Side-chain replacements in a minibinder against a BON domain-containing protein

The target was a BON domain-containing protein from an Armatimonadota bacterium.

Target sequence, possibly a single domain of the protein: MGDERAELADQIERAIANKLRMWAIHVEVTDETVVLQGGVRTSQEYHQAMEVAHELAGKRGVIAEIIVRQEPTTHE

Starting minibinder sequence: PRVLERFEKPVEVDGEPVVGTVTRLRDGGFPYLDIEAVDPAGNRATFRSDDPDPEKIAAMIRVQMKRVRRRKREAAR

The predicted pose of the binder on its target:
Amino acid sequence: MGDERAELADQIERAIANKLRMWAIHVEVTDETVVLQGGVRTSQEYHQAMEVAHELAGKRGVIAEIIVRQEPTTHE
Amino acid sequence: PRVLERFEKPVEVDGEPVVGTVTRLRDGGFPYLDIEAVDPAGNRATFRSDDPDPEKIAAMIRVQMKRVRRRKREAAR
């Protein structure tokens, strides 16, 4: 049980890093949640990280503790 | 962002009542939730999620409140 949570955390962390092309998000997995911690540059990177996390989280809720360092000032 | 709705959600954390305030927003076509939870001691947990499921919201509030409490104890050492 604990090994599977650690493997899932690694899987999500790697998938996010591949999507964003940077190692900026750390992932913790509990019985009920996936917690994303770190920083990204833009809102688009934030949403990409959340999308990857949701794809792999299954029944677990996804918590975002992500700082967006460069606030978008363009049209969204 | 536009506020779509706001409601309170009571959650039991370690036998204590914690009040979550859930604000549903839309920003550029992206609905999401801003969640703020406060326990009786005044500890405050704030976080964001895309999950509207009430059971998942309760679980997330429990996890985050416990993390805030732990950080506060460690900072007080």

Every structure and binding outcome described here was predicted by computation, and none was measured.

1. Arg62Trp and Arg67Gln, both in the binder's helix, were together predicted to impair binding. Each removed a positive charge, leaving a bulky aromatic ring at one position and a neutral amide at the other. Neither the starting design nor the variant could be placed reliably on the target, so contacts offered no explanation. The starting design remained the parent sequence.

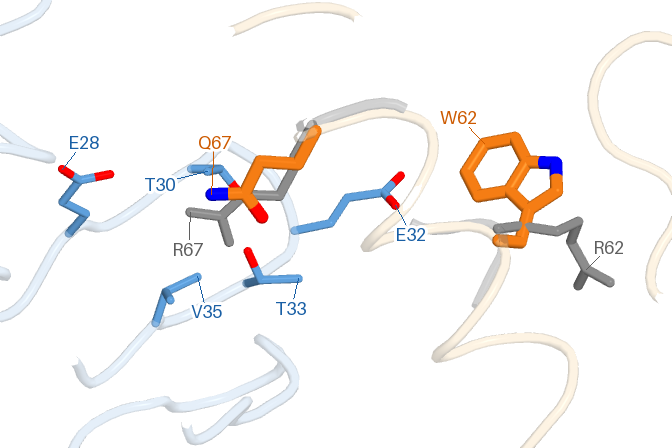
Arg62Trp and Arg67Gln near target Glu28, Glu32 and Val35, with the old binder laid onto the new pose, old side chains in gray, new ones in orange and target residues in blue. Dashes in these pictures mark polar contacts in a single prediction; a bond that most other predictions lack is treated as absent in the text.

2. For Asp27Pro, in the binder's second strand, combined with Arg67Tyr in the helix, the predicted effect was negative. Proline lacks a backbone NH and generally suits strands poorly, while tyrosine removed the charge at position 67. With the binding geometry still uncertain, neither change could be tied to an interaction, and the pair was dropped.

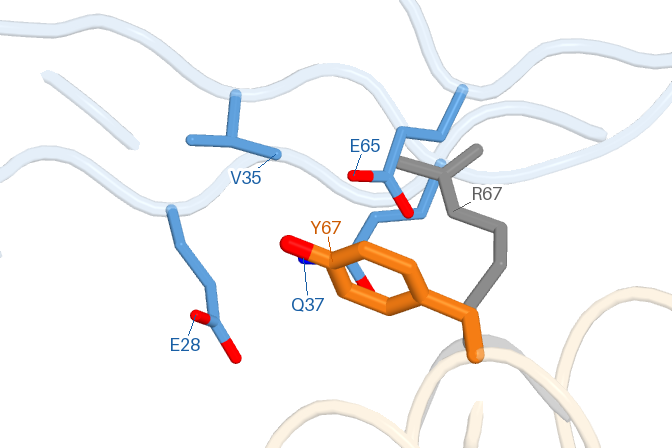
Arg67Tyr near target Glu28, Val35, Gln37 and Glu65, with the old binder laid onto the new pose.

3. Lys56Thr and Arg62Tyr, both in the helix, made the design less likely to bind, by the model. As in the preceding steps, the helix lost positive charge, which may have been a common cause, although there was no dependable complex in which to check this. The parent sequence was retained.

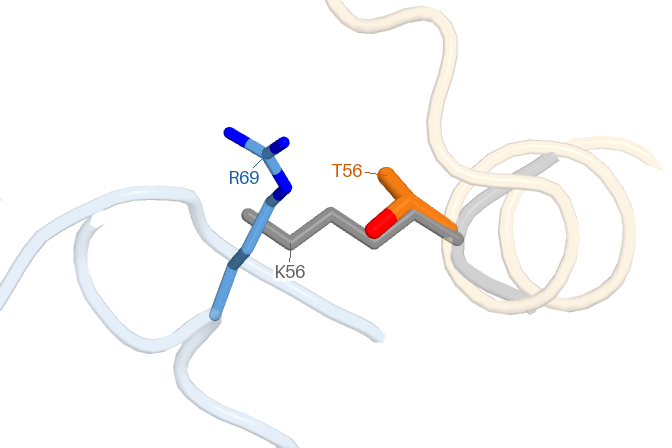
Lys56Thr near target Arg69, with the old binder laid onto the new pose.

4. Phe30Tyr in the third strand and Ala59Gly in the helix left predicted binding essentially unchanged. The first added a hydroxyl to an aromatic ring, and the second removed a methyl group. The binder still had no well-defined position on the target, and neither replacement was kept.

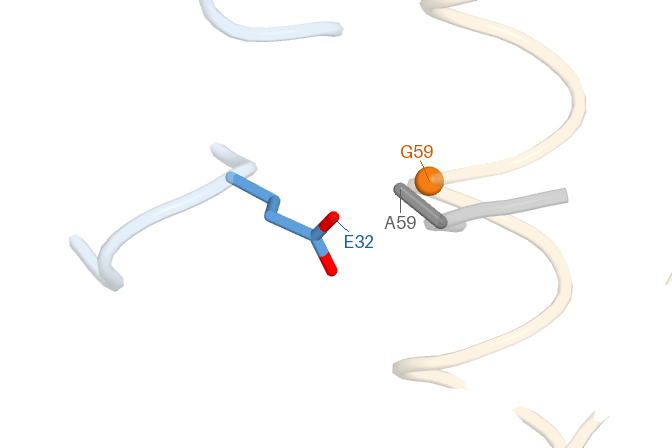
Ala59Gly near target Glu32.

5. Ile35Val in the third strand and Arg48Lys in the fourth were predicted to improve binding greatly. The binder now adopted a defined pose. Its Lys48 lay against target Tyr46 and formed a main-chain hydrogen bond with target Ala64, the kind of bond that pairs neighbouring strands. Val35 had no persistent contact with the target, so any contribution from it was probably indirect. Lysine is slimmer at its tip than arginine and may have fitted more easily beside the tyrosine, but the two replacements were not tested separately. Both entered the parent sequence.

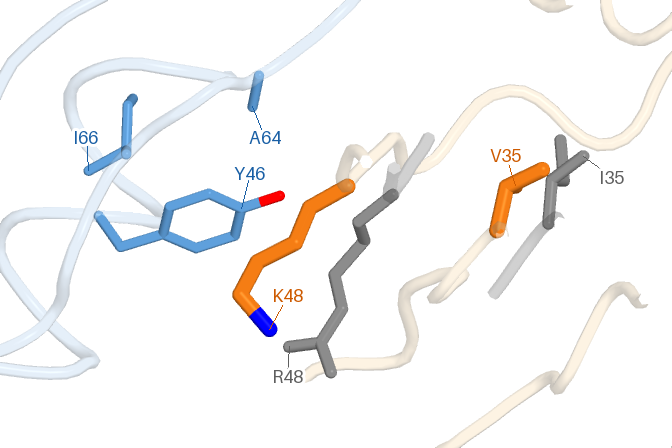
Arg48Lys and Ile35Val with target Tyr46, Ala64 and Ile66.

6. Tyr32Trp in the third strand, together with the reversion Lys48Arg, had a strongly negative predicted effect. The defined pose disappeared, and with it the contacts of binder Lys48 with target Tyr46 and Ala64. This was consistent with a preference for lysine at position 48. However, although binder Tyr32 had made no lasting target contact, a larger ring there could also have disturbed the fit. The variant was discarded.

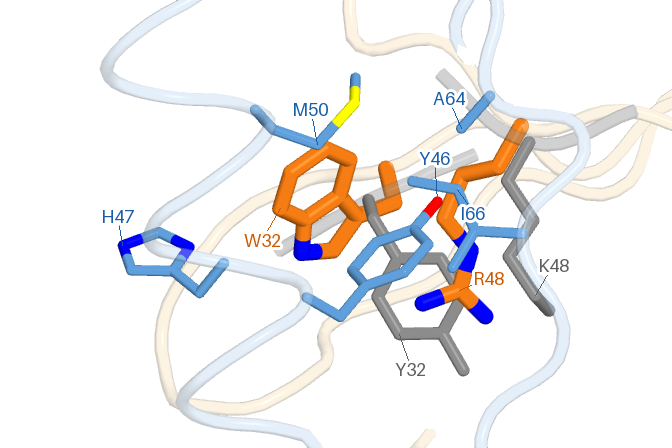
Lys48Arg and Tyr32Trp with target Tyr46, His47, Met50 and Ala64.

7. The single helix replacement Gln64Asp was predicted to impair binding. Binder Gln64 had rested against target Ile63 and Glu65 and hydrogen-bonded to the latter. Aspartate still touched Glu65, but lost the hydrogen bond and the Ile63 contact and brought a negative charge close to the glutamate. Elsewhere, binder Lys56 lost contact with target Lys59, and binder Arg62 lost its salt bridge to target Glu32. Exchanging a hydrogen-bond donor for a shorter, repelling side chain probably loosened the helix along the target. Gln64 was retained.

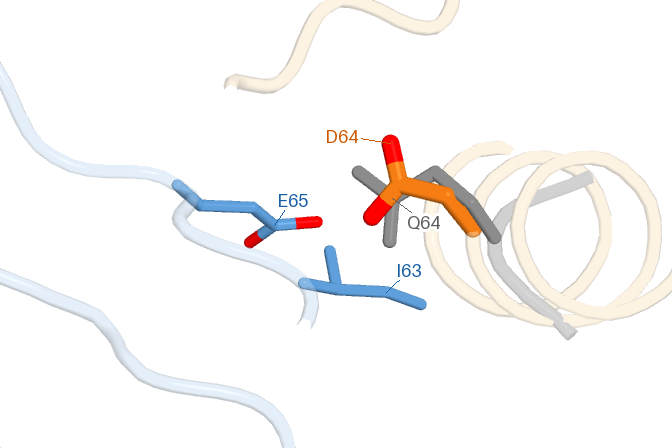
Gln64Asp with target Ile63 and Glu65.

8. With Lys56Arg and Arg71Trp, both in the helix, the design was much less likely to bind, by the model. In the parent sequence, Lys56 had packed against target Lys59 and Arg71 had formed a salt bridge with target Glu65; the variant could not be positioned with confidence. Tryptophan cannot replace an ion pair, whereas arginine preserved the charge at position 56. Loss of the salt bridge was therefore a plausible, though unisolated, cause. Neither change was adopted.

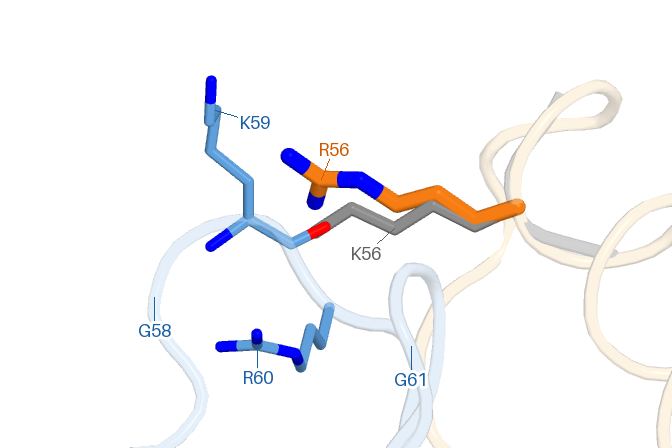
Lys56Arg near target Gly58, Lys59, Arg60 and Gly61, with the variant laid onto the earlier design's pose.

9. Asp27Glu in the second strand and Thr46Leu in the fourth were predicted to impair binding severely. Local contacts hardly changed: binder Glu27 hydrogen-bonded to target Ser43 as aspartate had, and binder Leu46, like threonine, only grazed target Glu65. Farther away, the contacts of binder Lys56 with target Lys59 and of binder Met60 with target Val62 were lost. The helix may have shifted, but the contacts did not show which replacement was responsible. The parent sequence stayed as it was.

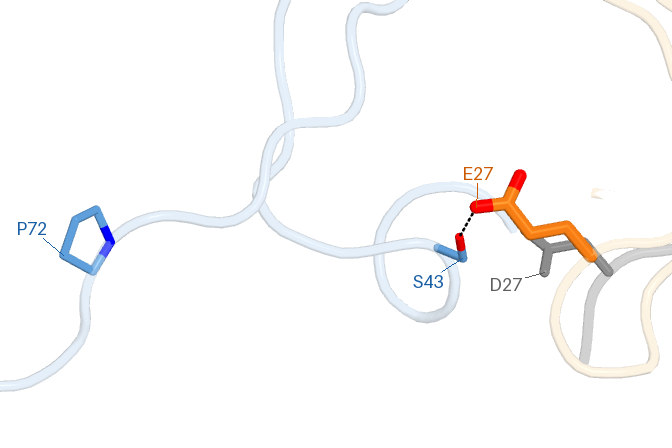
Asp27Glu with target Ser43 and Pro72.

10. Gln64His, made alone in the helix, had a large negative predicted effect. Glutamine's packing against target Ile63 and Glu65 and its hydrogen bond to Glu65 gave way to an unresolved binding geometry. Histidine can donate hydrogen bonds, but its rigid ring presumably could not reproduce the reach of the flexible amide. Together with step 7, this suggested that both shape and hydrogen bonding mattered here. Glutamine was again retained.

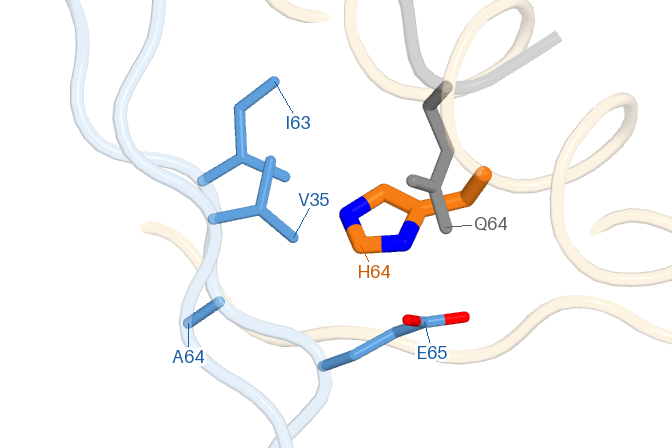
Gln64His with target Val35, Ile63, Ala64 and Glu65.

11. Asp50Leu, in the loop after the binder's fourth strand, was predicted to improve binding. Aspartate had touched and hydrogen-bonded to target His54. Leucine gave up that bond but spread across Met50, Glu51 and His54 of the target helix. Binder Asp27 also gained contact with target His47, and binder Phe30 with target Glu51. Meanwhile, binder Gln64 stopped packing against target Glu65, and binder Arg67 lost a salt bridge to target Glu28. Nonpolar coverage of the methionine, and perhaps removal of an acid near Glu51, apparently outweighed these losses. Leu50 was carried forward.

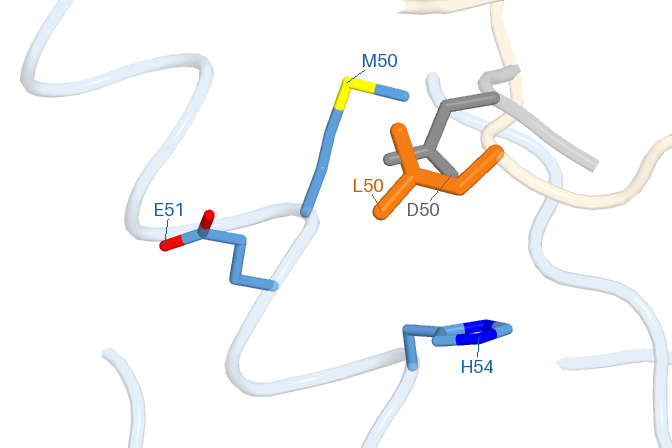
Asp50Leu with target Met50, Glu51 and His54.

12. The predicted effect of Asp27Glu in the second strand, combined with Gly29Asp in the adjoining loop, was positive. Binder Asp27 had by now only packed against target His47. Glutamate, longer by a methylene, kept that contact and hydrogen-bonded to target Ser43, Tyr46 and His47. Position 29 had no stable target contact before or after, though it may have influenced the loop's shape. The added reach offered a likely explanation, but Asp27Glu had also been part of the unfavourable step 9, so any benefit may have depended on Leu50, Asp29 or the absence of Thr46Leu. Both replacements joined the parent sequence.

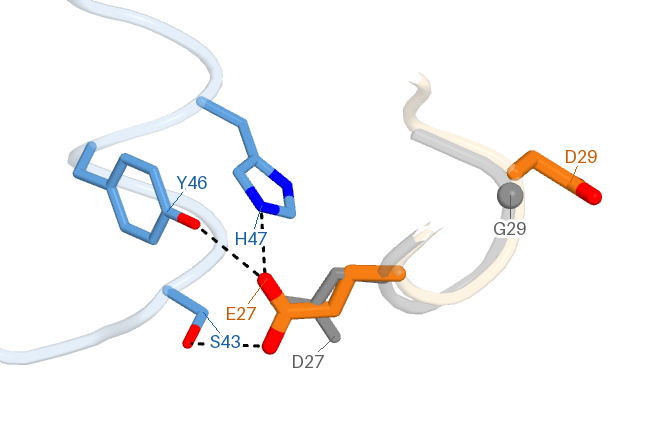
Asp27Glu and Gly29Asp with target Ser43, Tyr46 and His47.

13. Phe30Gln in the third strand and Leu50Val in the loop made the design more likely to bind, by the model. Binder Phe30 had covered target His47, Met50 and Glu51, whereas glutamine touched only His47. Valine stayed against target Met50 and His54 but no longer reached Glu51. In exchange, binder Tyr32 came into contact with target His47, and binder Asp51 with target His54. The smaller side chains may have let their neighbours settle against the target helix while withdrawing nonpolar groups from the charged Glu51. Their separate contributions were unknown, and both were kept.

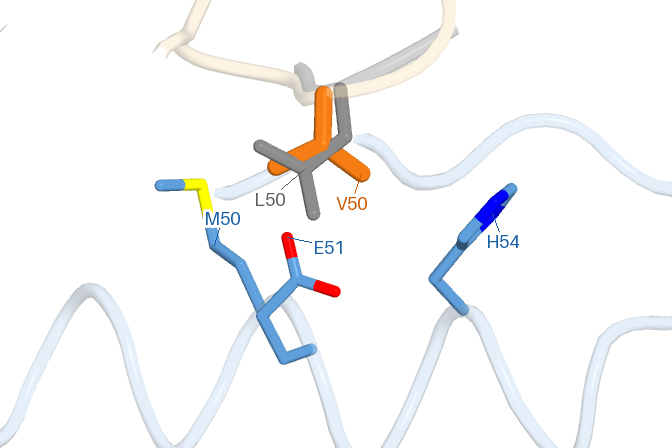
Leu50Val with target Met50, Glu51 and His54.

14. Lys56Gln and Arg71Phe, both in the helix, were predicted to impair binding markedly. The contact of binder Lys56 with target Lys59 and the salt bridge from binder Arg71 to target Glu65 vanished along with any reliable pose. As in step 8, an aromatic ring had displaced the arginine, again suggesting a need for its charge. Both steps also altered Lys56, however, so that residue could equally have mattered. The parent sequence was unchanged.

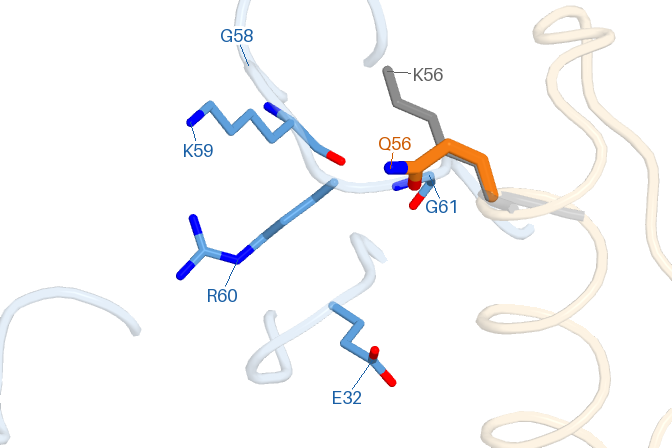
Lys56Gln near target Glu32, Lys59 and Arg60, with the variant laid onto the earlier design's pose.

15. For Lys48Glu in the fourth strand and Pro54Glu in the helix, the predicted effect was strongly negative. Binder Lys48 had engaged target Tyr46 and Ala64, Pro54 had made no consistent target contact, and the variant lacked a credible pose. Glutamate offered a shorter aliphatic stretch to lay against the tyrosine, and the added acids may have been unwelcome near the target's glutamates. Removing the proline could also have altered the helix. Neither replacement was retained.

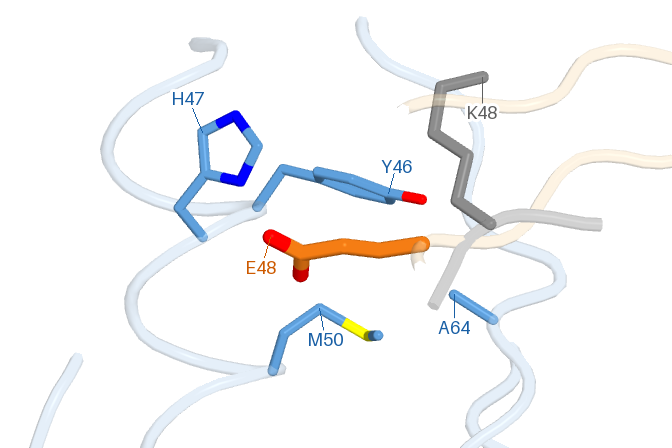
Lys48Glu with target Tyr46, His47, Met50 and Ala64.

16. Phe47Tyr and Lys48Gly, adjacent in the fourth strand, left the design far less likely to bind, by the model. Binder Tyr47 packed against target Ile63 as phenylalanine had. Gly48 preserved the main-chain bond to target Ala64 but had no side chain to cover target Tyr46. Binder Ser49 lost its hydrogen bond to the backbone of target Val62, Glu27 its bond to target His47, and Val50 its contact with target His54. New contacts from binder Glu27, Ser49 and Met60 to target Ser43, Tyr46 and Thr33, respectively, evidently did not compensate. The main-chain bond alone thus seemed insufficient, although the added hydroxyl at position 47 may have contributed. The variant was set aside.

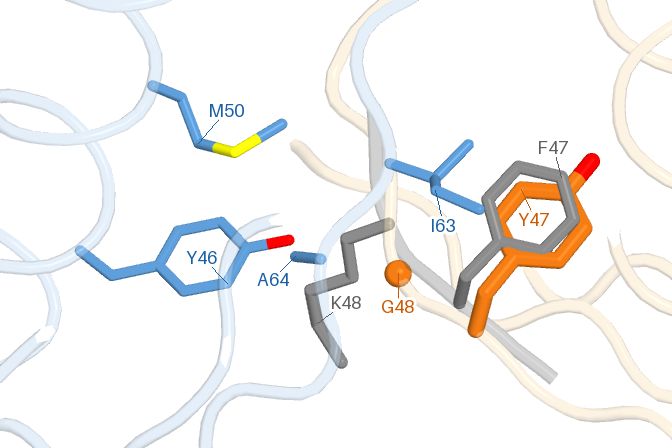
Lys48Gly and Phe47Tyr with target Tyr46, Met50, Ile63 and Ala64.

The best design was that of step 13, carrying Asp27Glu, Gly29Asp, Phe30Gln, Ile35Val, Arg48Lys and Asp50Val. It had a confidently modelled interface and was predicted to bind far better than the starting design.

Final sequence: PRVLERFEKPVEVDGEPVVGTVTRLREGDQPYLDVEAVDPAGNRATFKSVDPDPEKIAAMIRVQMKRVRRRKREAAR

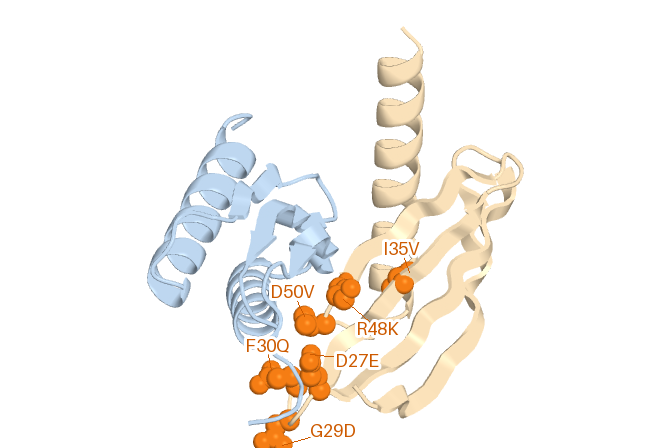
The whole final complex, with the target in pale blue, the binder in pale orange and side chains that differ from the start as orange spheres.

Overall, the predictions favoured a binder that engaged both a strand and a helix of the target. Along the target strand, binder Lys48 and Ser49 hydrogen-bonded to the backbone of Ala64 and Val62, while nonpolar binder Phe47, Met60 and Val63 covered Ile63. Lysine, lying against target Tyr46, was preferred at position 48; variants with arginine, glutamate or glycine there fared much worse, though each carried another change.

Against the target helix, the model favoured a modest hydrophobic side chain at binder position 50, leucine or valine, facing Met50 and His54. It also favoured, in the later background, a long hydrogen-bond acceptor at position 27 for Ser43, Tyr46 and His47, with binder Gln30 and Tyr32 flanking His47.

On the binder's helix, the predictions favoured donors and positive charges opposite the target's acids: Arg62 facing Glu32, and Gln64, Arg67 and Arg71 around Glu65, with Lys56 kept against target Lys59. The clearest replacements to avoid were aspartate and histidine at position 64. Paired changes also argued, less directly, against aromatic residues at position 71 and against stripping the helix of its positive charge.